# Editing a minibinder against a ChsH2 OB-fold protein

The target, a ChsH2 C-terminal OB-fold domain-containing protein from Pseudomonadota (possibly a single domain): MNILSEADERTSASQRPWRVENGKTVLLAYRYIDDVLLFPPLPATSPLAASTQLVPLTGTPTLYSFTVMHPSPKTGKPPVPLGFADYPEGVRIFCRLIYPDGRRPVIGDALQVRLIEIDDGEIYAFELKERAQS

The starting binder, 66 residues long: NYYALVLALVDSDGVIKPYFKFLRADASPEEVKKEKEKLRKSVEKEYRAQHPGKEYTVYNVQEIKN

Predicted structure:
Amino acid sequence: MNILSEADERTSASQRPWRVENGKTVLLAYRYIDDVLLFPPLPATSPLAASTQLVPLTGTPTLYSFTVMHPSPKTGKPPVPLGFADYPEGVRIFCRLIYPDGRRPVIGDALQVRLIEIDDGEIYAFELKERAQS
Amino acid sequence: NYYALVLALVDSDGVIKPYFKFLRADASPEEVKKEKEKLRKSVEKEYRAQHPGKEYTVYNVQEIKN
């Protein structure tokens, strides 16, 4: 079975992998068989979607690891900080990071979801939640 | 039982596009490696067709085994 083409649609065919409630952005994961969580959710048209359940991720994600992607110097584009964050619900999500200037990422940092405006709309990122250091 | 392979393509504008693939069987480490490479090549081919000349990096972000 090849699900690549459905994954390439991401969430555009059904819904965004988040919702906004009272100014708070909550990511949406899929619970696949038993308690395995996947993110982002599968499109509703996927044959595997019938075996999944949508789960709002209301817990506080914490930084597991981080790295920086460096575009070629000829592009003139800035480095892209990236990281893995662990939700207490049991899913690890790879995402863009937002930290204040001068604040070094620390494994275990509490994070929160922030939407970033881009040319084609909004994307989500993990922002340092309230701490200068953890 | 299955493996869920998760890759993330990050383009030069910092947009992240995740991709999943499920393997049907108790896949060997060698089979998992081959299927990851196959998924990566497929993702790269499609991205290059849609965004000619644009830079990207593909990360192996997770393997999930049930």

The site spans target strands bearing Met69, Leu82, Phe84 and Phe94, and loops bearing Tyr32, Pro40, Ser72 and Lys77. All structures and binding outcomes here are computed, not measured. Each design is built on and compared with the reference, the best binder so far. Edited residues always belong to the binder.

## 1. Glu55→Arg and Val61→Leu

Loop residue Glu55 hydrogen-bonds to target Ser72, and strand residue Val61 rests on target Phe84 and Phe94. How do these edits look for binding?

Prediction: Very poor; binding deteriorates sharply. The design cannot be placed reliably on the target, so its contacts are unknown and neither edit can be singled out. Both are dropped.

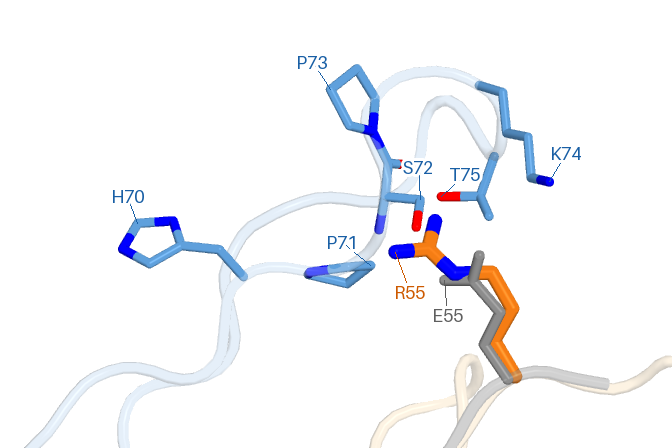
Glu55→Arg laid onto the earlier pose near target Ser72 and Lys74, with the old side chain gray, the new one orange and target residues blue. Throughout, dashed lines are the polar contacts of just the one model drawn; the description keeps to bonds found in a majority of the models.

## 2. Lys21→Tyr and Glu46→Phe

Neither strand residue Lys21 nor helix residue Glu46 steadily touches the target. Suppose both become aromatic. What happens to binding?

Prediction: Probably little change. The pose shifts, but the rings only graze target Ile3 and Glu6, perhaps burying too little surface to matter. The reference stands.

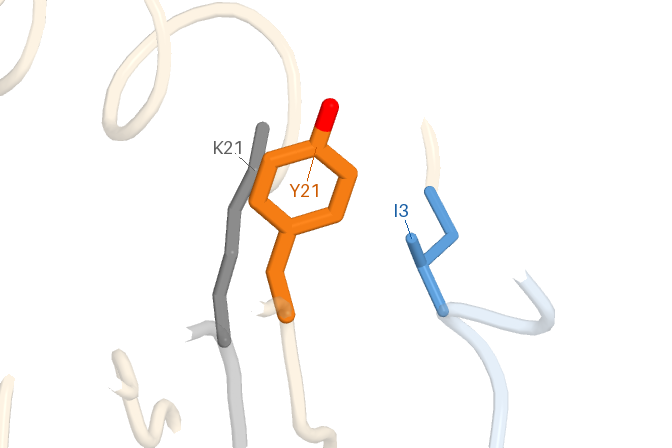
Lys21→Tyr with target Ile3.

## 3. Pro18→Phe

Pro18, in the second strand, lies against target Pro40. How does binding shift, if at all, with phenylalanine here?

Prediction: It shifts upward. Phe18 keeps Pro40 and reaches target Phe94, which binder Val10 now also touches. The larger ring likely fills hydrophobic space that proline leaves open. This design becomes the reference.

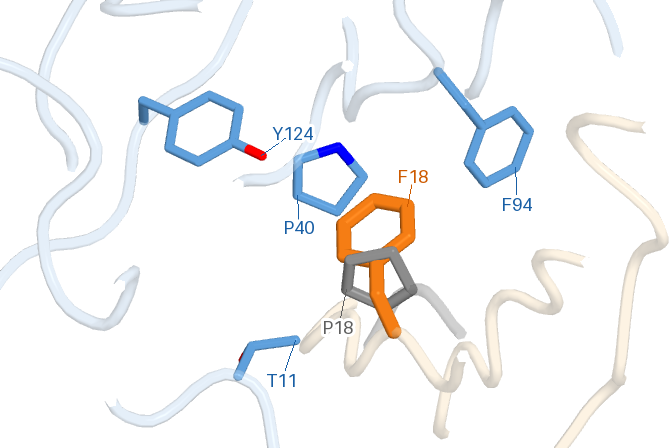
Pro18→Phe with target Thr11, Pro40, Phe94 and Tyr124.

## 4. Phe18→Tyr

Phe18 sits against target Pro40 and Phe94. How does adding a hydroxyl look for binding?

Prediction: Unremarkable, with binding essentially unchanged. Tyr18 keeps Pro40 and hydrogen-bonds to the Phe94 backbone, but both it and binder Ile16 lose their packing against Phe94. Gain and loss may cancel, and Phe18 stays.

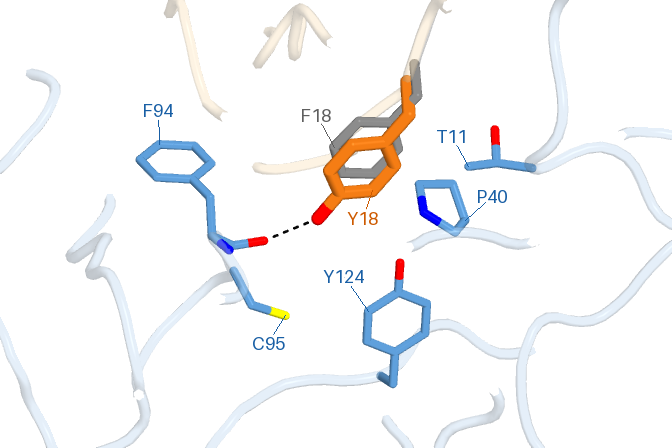
Phe18→Tyr with target Pro40, Phe94 and Cys95.

## 5. Val10→Ile and Lys45→Thr

Val10, in the first strand, nestles against target Met69, Leu82 and Phe94, while helix residue Lys45 has no steady partner. Suppose both edits are made. What follows?

Prediction: Binding probably weakens. Ile10 touches the same residues and Thr45 gains none, so the contacts offer no explanation. Isoleucine might crowd a snug spot, or threonine might unsettle the helix. Neither is kept.

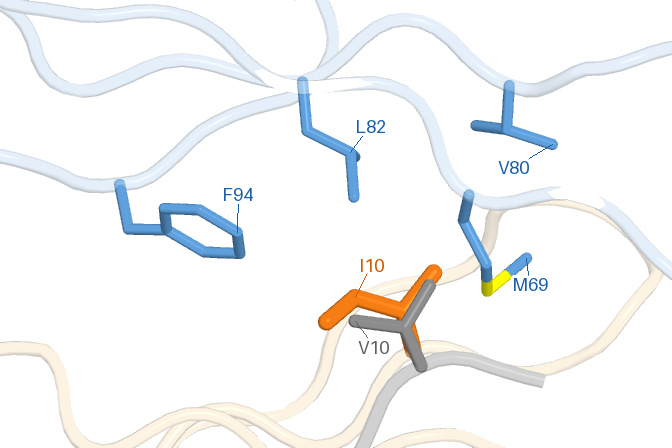
Val10→Ile with target Met69, Val80, Leu82 and Phe94.

## 6. Phe18→Ser and Tyr19→Asp

Phe18 contacts target Pro40 and Phe94, and its strand neighbor Tyr19 brushes target Ala7 and Arg10. Which way does binding shift, if either?

Prediction: It shifts downward. The pose moves, Asp19 finds no steady partner, and both position 18 and binder Val10 lose Phe94. Serine is plausibly too small to replace a ring, though Asp19 may share the cost. The reference stands.

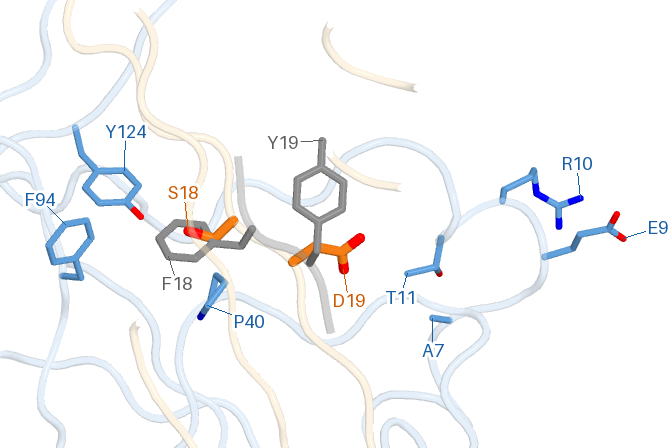
Phe18→Ser and Tyr19→Asp with target Ala7, Arg10, Pro40 and Phe94.

## 7. Tyr59→Ile

Tyr59, in the third strand, covers target Leu82 and Phe94. How does isoleucine look for binding?

Prediction: Much the same. Ile59 gives up Leu82 but holds Phe94, suggesting that a smaller hydrophobic side chain can serve here. Tyr59 remains.

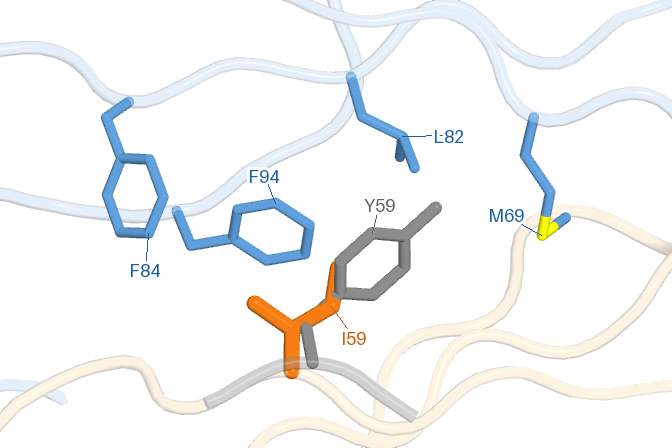
Tyr59→Ile with target Leu82, Phe84 and Phe94.

## 8. Asp11→Pro and Tyr59→Glu

Strand residue Asp11 skims target Met69, and Tyr59 leans on target Leu82 and Phe94. Suppose both are replaced. What happens?

Prediction: Binding likely weakens. Pro11 makes a backbone hydrogen bond to target Arg96 and Glu59 retains only Phe94. The pose shifts, costing Met69 packing and hydrogen bonds to target Lys77 and Ser72. A charge on a hydrophobic patch or a proline in a strand could be responsible. Both are discarded.

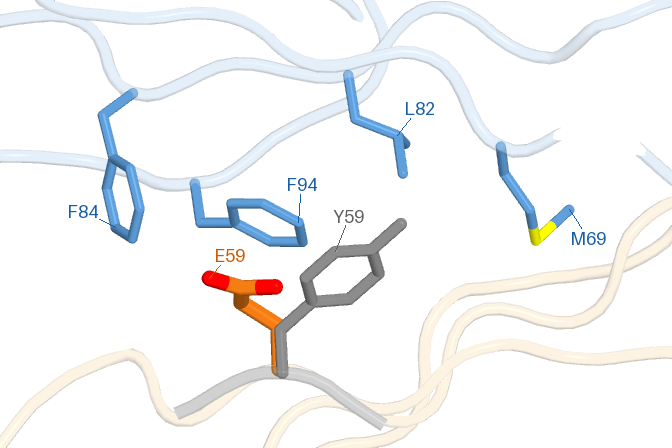
Tyr59→Glu with target Met69, Leu82, Phe84 and Phe94.

## 9. Tyr2→Phe

Loop residue Tyr2 touches target Tyr32 and Ile33. Does binding shift without its hydroxyl?

Prediction: It doesn't shift appreciably. Phe2 keeps Tyr32 and loses Ile33, so the hydroxyl seems to add little in this reference. Tyr2 stays.

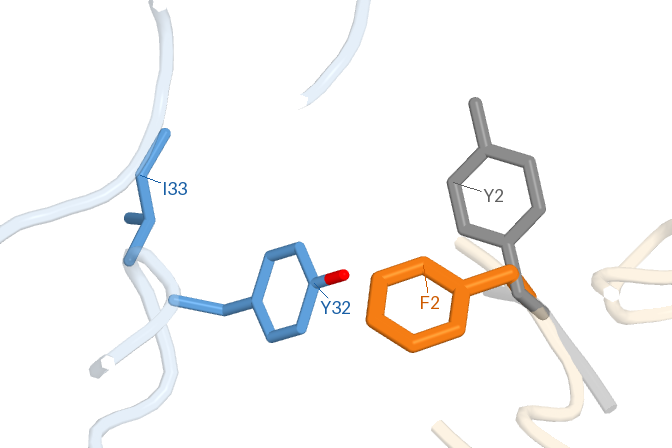
Tyr2→Phe with target Tyr32 and Ile33.

## 10. Ile16→Tyr and Glu55→Arg

Strand residue Ile16 rests on target Phe94 and Cys95, and Glu55 hydrogen-bonds to target Ser72. How does this pair look for binding?

Prediction: Poor; binding deteriorates. Tyr16 trades its partners for target Ile123 and Tyr124. Arg55 touches Ser72 without hydrogen-bonding, and binder Ser12 loses target Lys77. Both designs containing Arg55 fare worse, which casts suspicion on it, but neither isolates it. The reference stands.

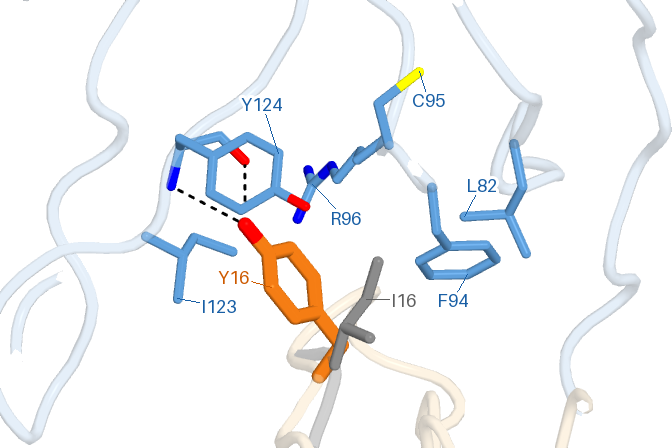
Ile16→Tyr with target Phe94, Cys95, Ile123 and Tyr124.

## 11. Lys45→Trp

Helix residue Lys45 makes no lasting target contact. Suppose it becomes tryptophan. What happens to binding?

Prediction: Probably very little. Trp45 finds no steady partner either, so its bulk apparently goes unused. Lys45 remains.

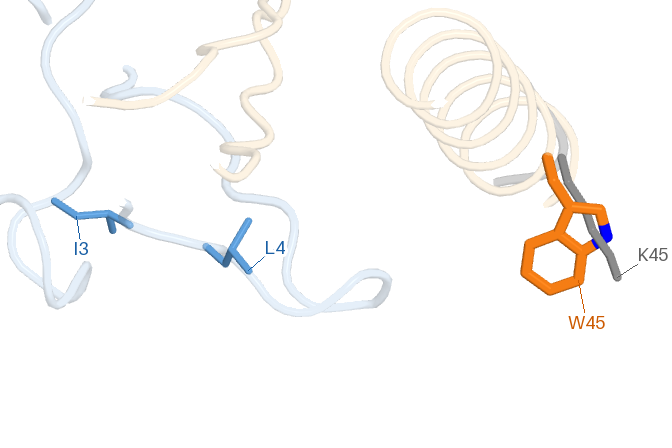
Lys45→Trp with target Ile3 and Leu4.

## 12. Val6→Ala and Asn60→Leu

These strand residues lightly touch target Pro40 and Phe84, respectively. How does binding shift, if at all?

Prediction: It holds about level. The pose moves, Ala6 has no steady contact and Leu60 still only grazes Phe84. Both positions seem peripheral, and neither edit is kept.

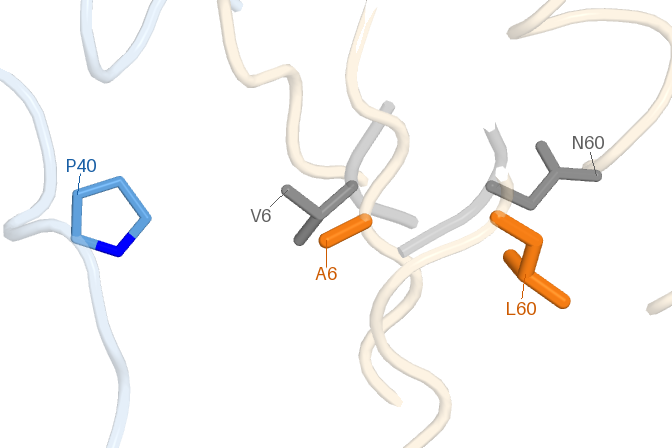
Asn60→Leu and Val6→Ala with target Pro40.

## 13. Glu46→Trp and Val61→Tyr

In this reference, Glu46 forms a salt bridge with target Arg10, and Val61 meets target Phe84 and Phe94. How do larger rings look for binding?

Prediction: Unremarkable, with little change. In a shifted pose, Trp46 swaps the salt bridge for contact with target Leu4 and Glu6. Tyr61 keeps its partners, adds target Arg92 and Ile93, and hydrogen-bonds to the target backbone at Phe39 and Arg92. The lost bridge may offset these gains. The reference stands.

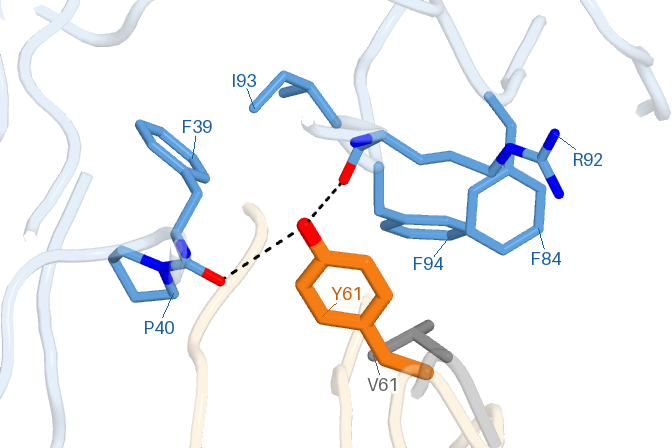
Val61→Tyr with target Phe39, Phe84, Arg92, Ile93 and Phe94.

## 14. Phe20→Arg

Phe20, in the second strand, lies against target Thr11 and Pro40. Suppose arginine takes its place. What follows?

Prediction: Binding likely improves. Arg20 lines target Pro40 and Leu42, hydrogen-bonds to the backbone of Pro40 and Pro41, and pairs its own backbone with target Ala7. Binder Tyr2 also gains a hydrogen bond to target Asp34. Arginine probably suits this loop because its stem packs while its tip donates to backbone carbonyls. This is the new reference.

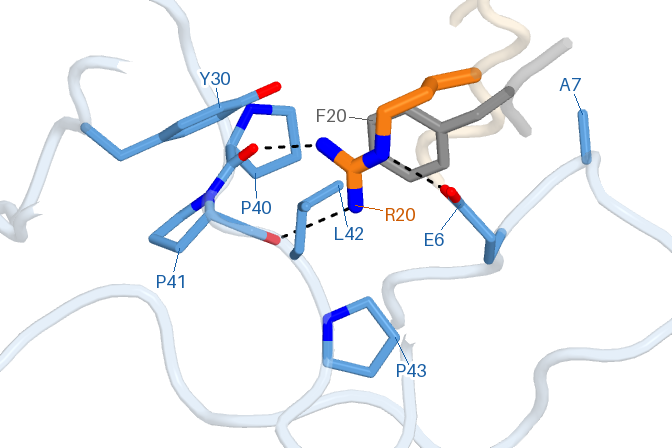
Phe20→Arg with target Ala7, Pro40, Pro41 and Leu42.

## 15. Phe22→Ile and Asn66→Thr

Strand residue Phe22 now only brushes target Tyr30, Leu38 and Leu42. Terminal Asn66 hydrogen-bonds to target Asp34 and touches target Val36. Does binding shift?

Prediction: It shifts upward. Ile22 settles against target Tyr32, Leu42 and Leu48, and binder Ala4 gains Leu38, although Arg20 loses its bond to Ala7. Thr66 preserves asparagine's contacts. Closer packing by the branched side chain is a plausible cause, but the edits are not tested separately. Both enter the reference.

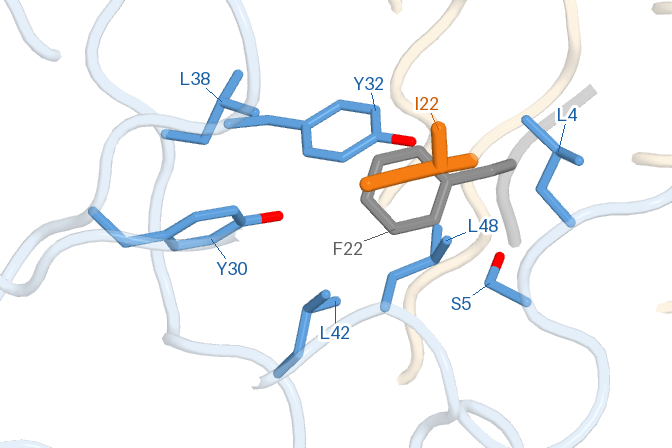
Phe22→Ile with target Tyr32, Leu38, Leu42 and Leu48.

## 16. Asp13→Ala and Arg20→Leu

Loop residue Asp13 forms a salt bridge with target Lys77. Arg20 hydrogen-bonds to the target's Pro41 backbone and lies along Pro41 and Leu42. How do nonpolar replacements look?

Prediction: Very poor; binding deteriorates greatly. Ala13 makes a backbone hydrogen bond to target Arg96, Leu20 retains only Leu42, and binder Tyr2 loses target Asp34 and Leu38. Removing two polar anchors together probably explains the drop, though their shares are unknown. Both edits are dropped.

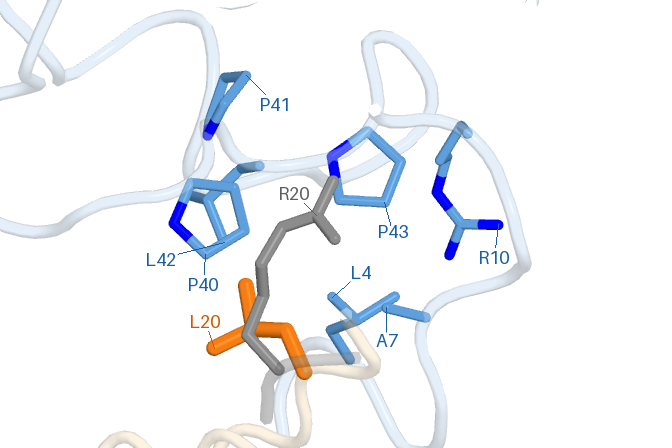
Arg20→Leu with target Pro40, Pro41, Leu42 and Pro43.

## 17. Asn1→Gly and Leu39→Met

Terminal Asn1 grazes target Ile33, and helix residue Leu39 has no steady target partner. Suppose both change. What happens to binding?

Prediction: It likely improves. Gly1 still skims Ile33 and Met39 just reaches target Glu9, contacts too faint to explain the gain. Both edits are kept.

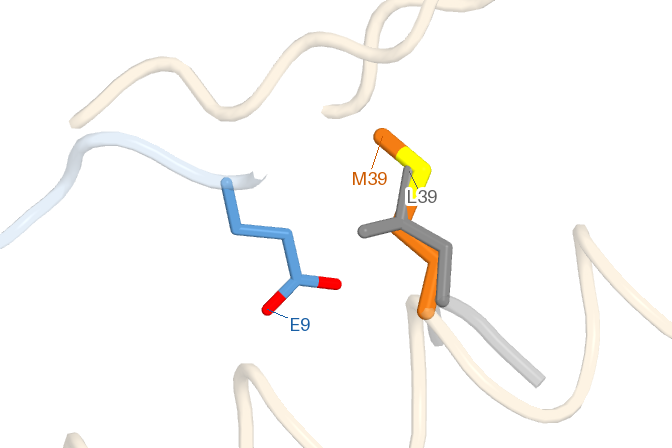
Leu39→Met with target Glu9.

## The best design overall

Design 17 carries Asn1→Gly, Pro18→Phe, Phe20→Arg, Phe22→Ile, Leu39→Met and Asn66→Thr. It is predicted to bind far better than the starting binder, with a confidently modelled interface.

Its sequence: GYYALVLALVDSDGVIKFYRKILRADASPEEVKKEKEKMRKSVEKEYRAQHPGKEYTVYNVQEIKT

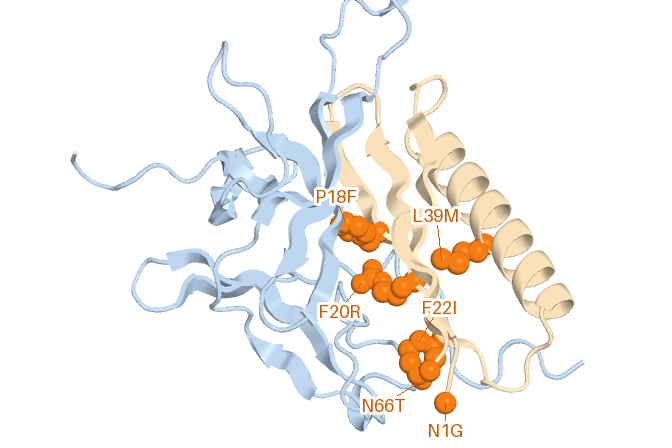
The final complex, target pale blue and binder pale orange, with side chains that differ from the start as orange spheres.

## What does this target want from a binder?

The predictions favor hydrophobic cover around target Phe94, supplied by binder Ala8, Val10, Ile16, Phe18, Tyr59 and Val61. Position 18 does best with an aromatic ring, while position 59 accepts tyrosine or isoleucine. Nearby, they favor Arg20, which both packs against and hydrogen-bonds to the target's Pro40–Leu42 loop. Ile22, introduced with Thr66, fits against target Tyr32, Leu42 and Leu48.

The best design also holds polar links from binder Ser12 and Asp13 to target Lys77, Glu55 to target Ser72, and Tyr2 and Thr66 to target Asp34.

The predictions disfavor designs that strip the charges from positions 13 and 20, reverse the charge at 55, shrink 18, enlarge 10 or 16, or put an acid at 59, although all of this evidence comes from paired edits. Large rings at outlying positions 21, 45 and 46 bring no predicted gain in the designs tried.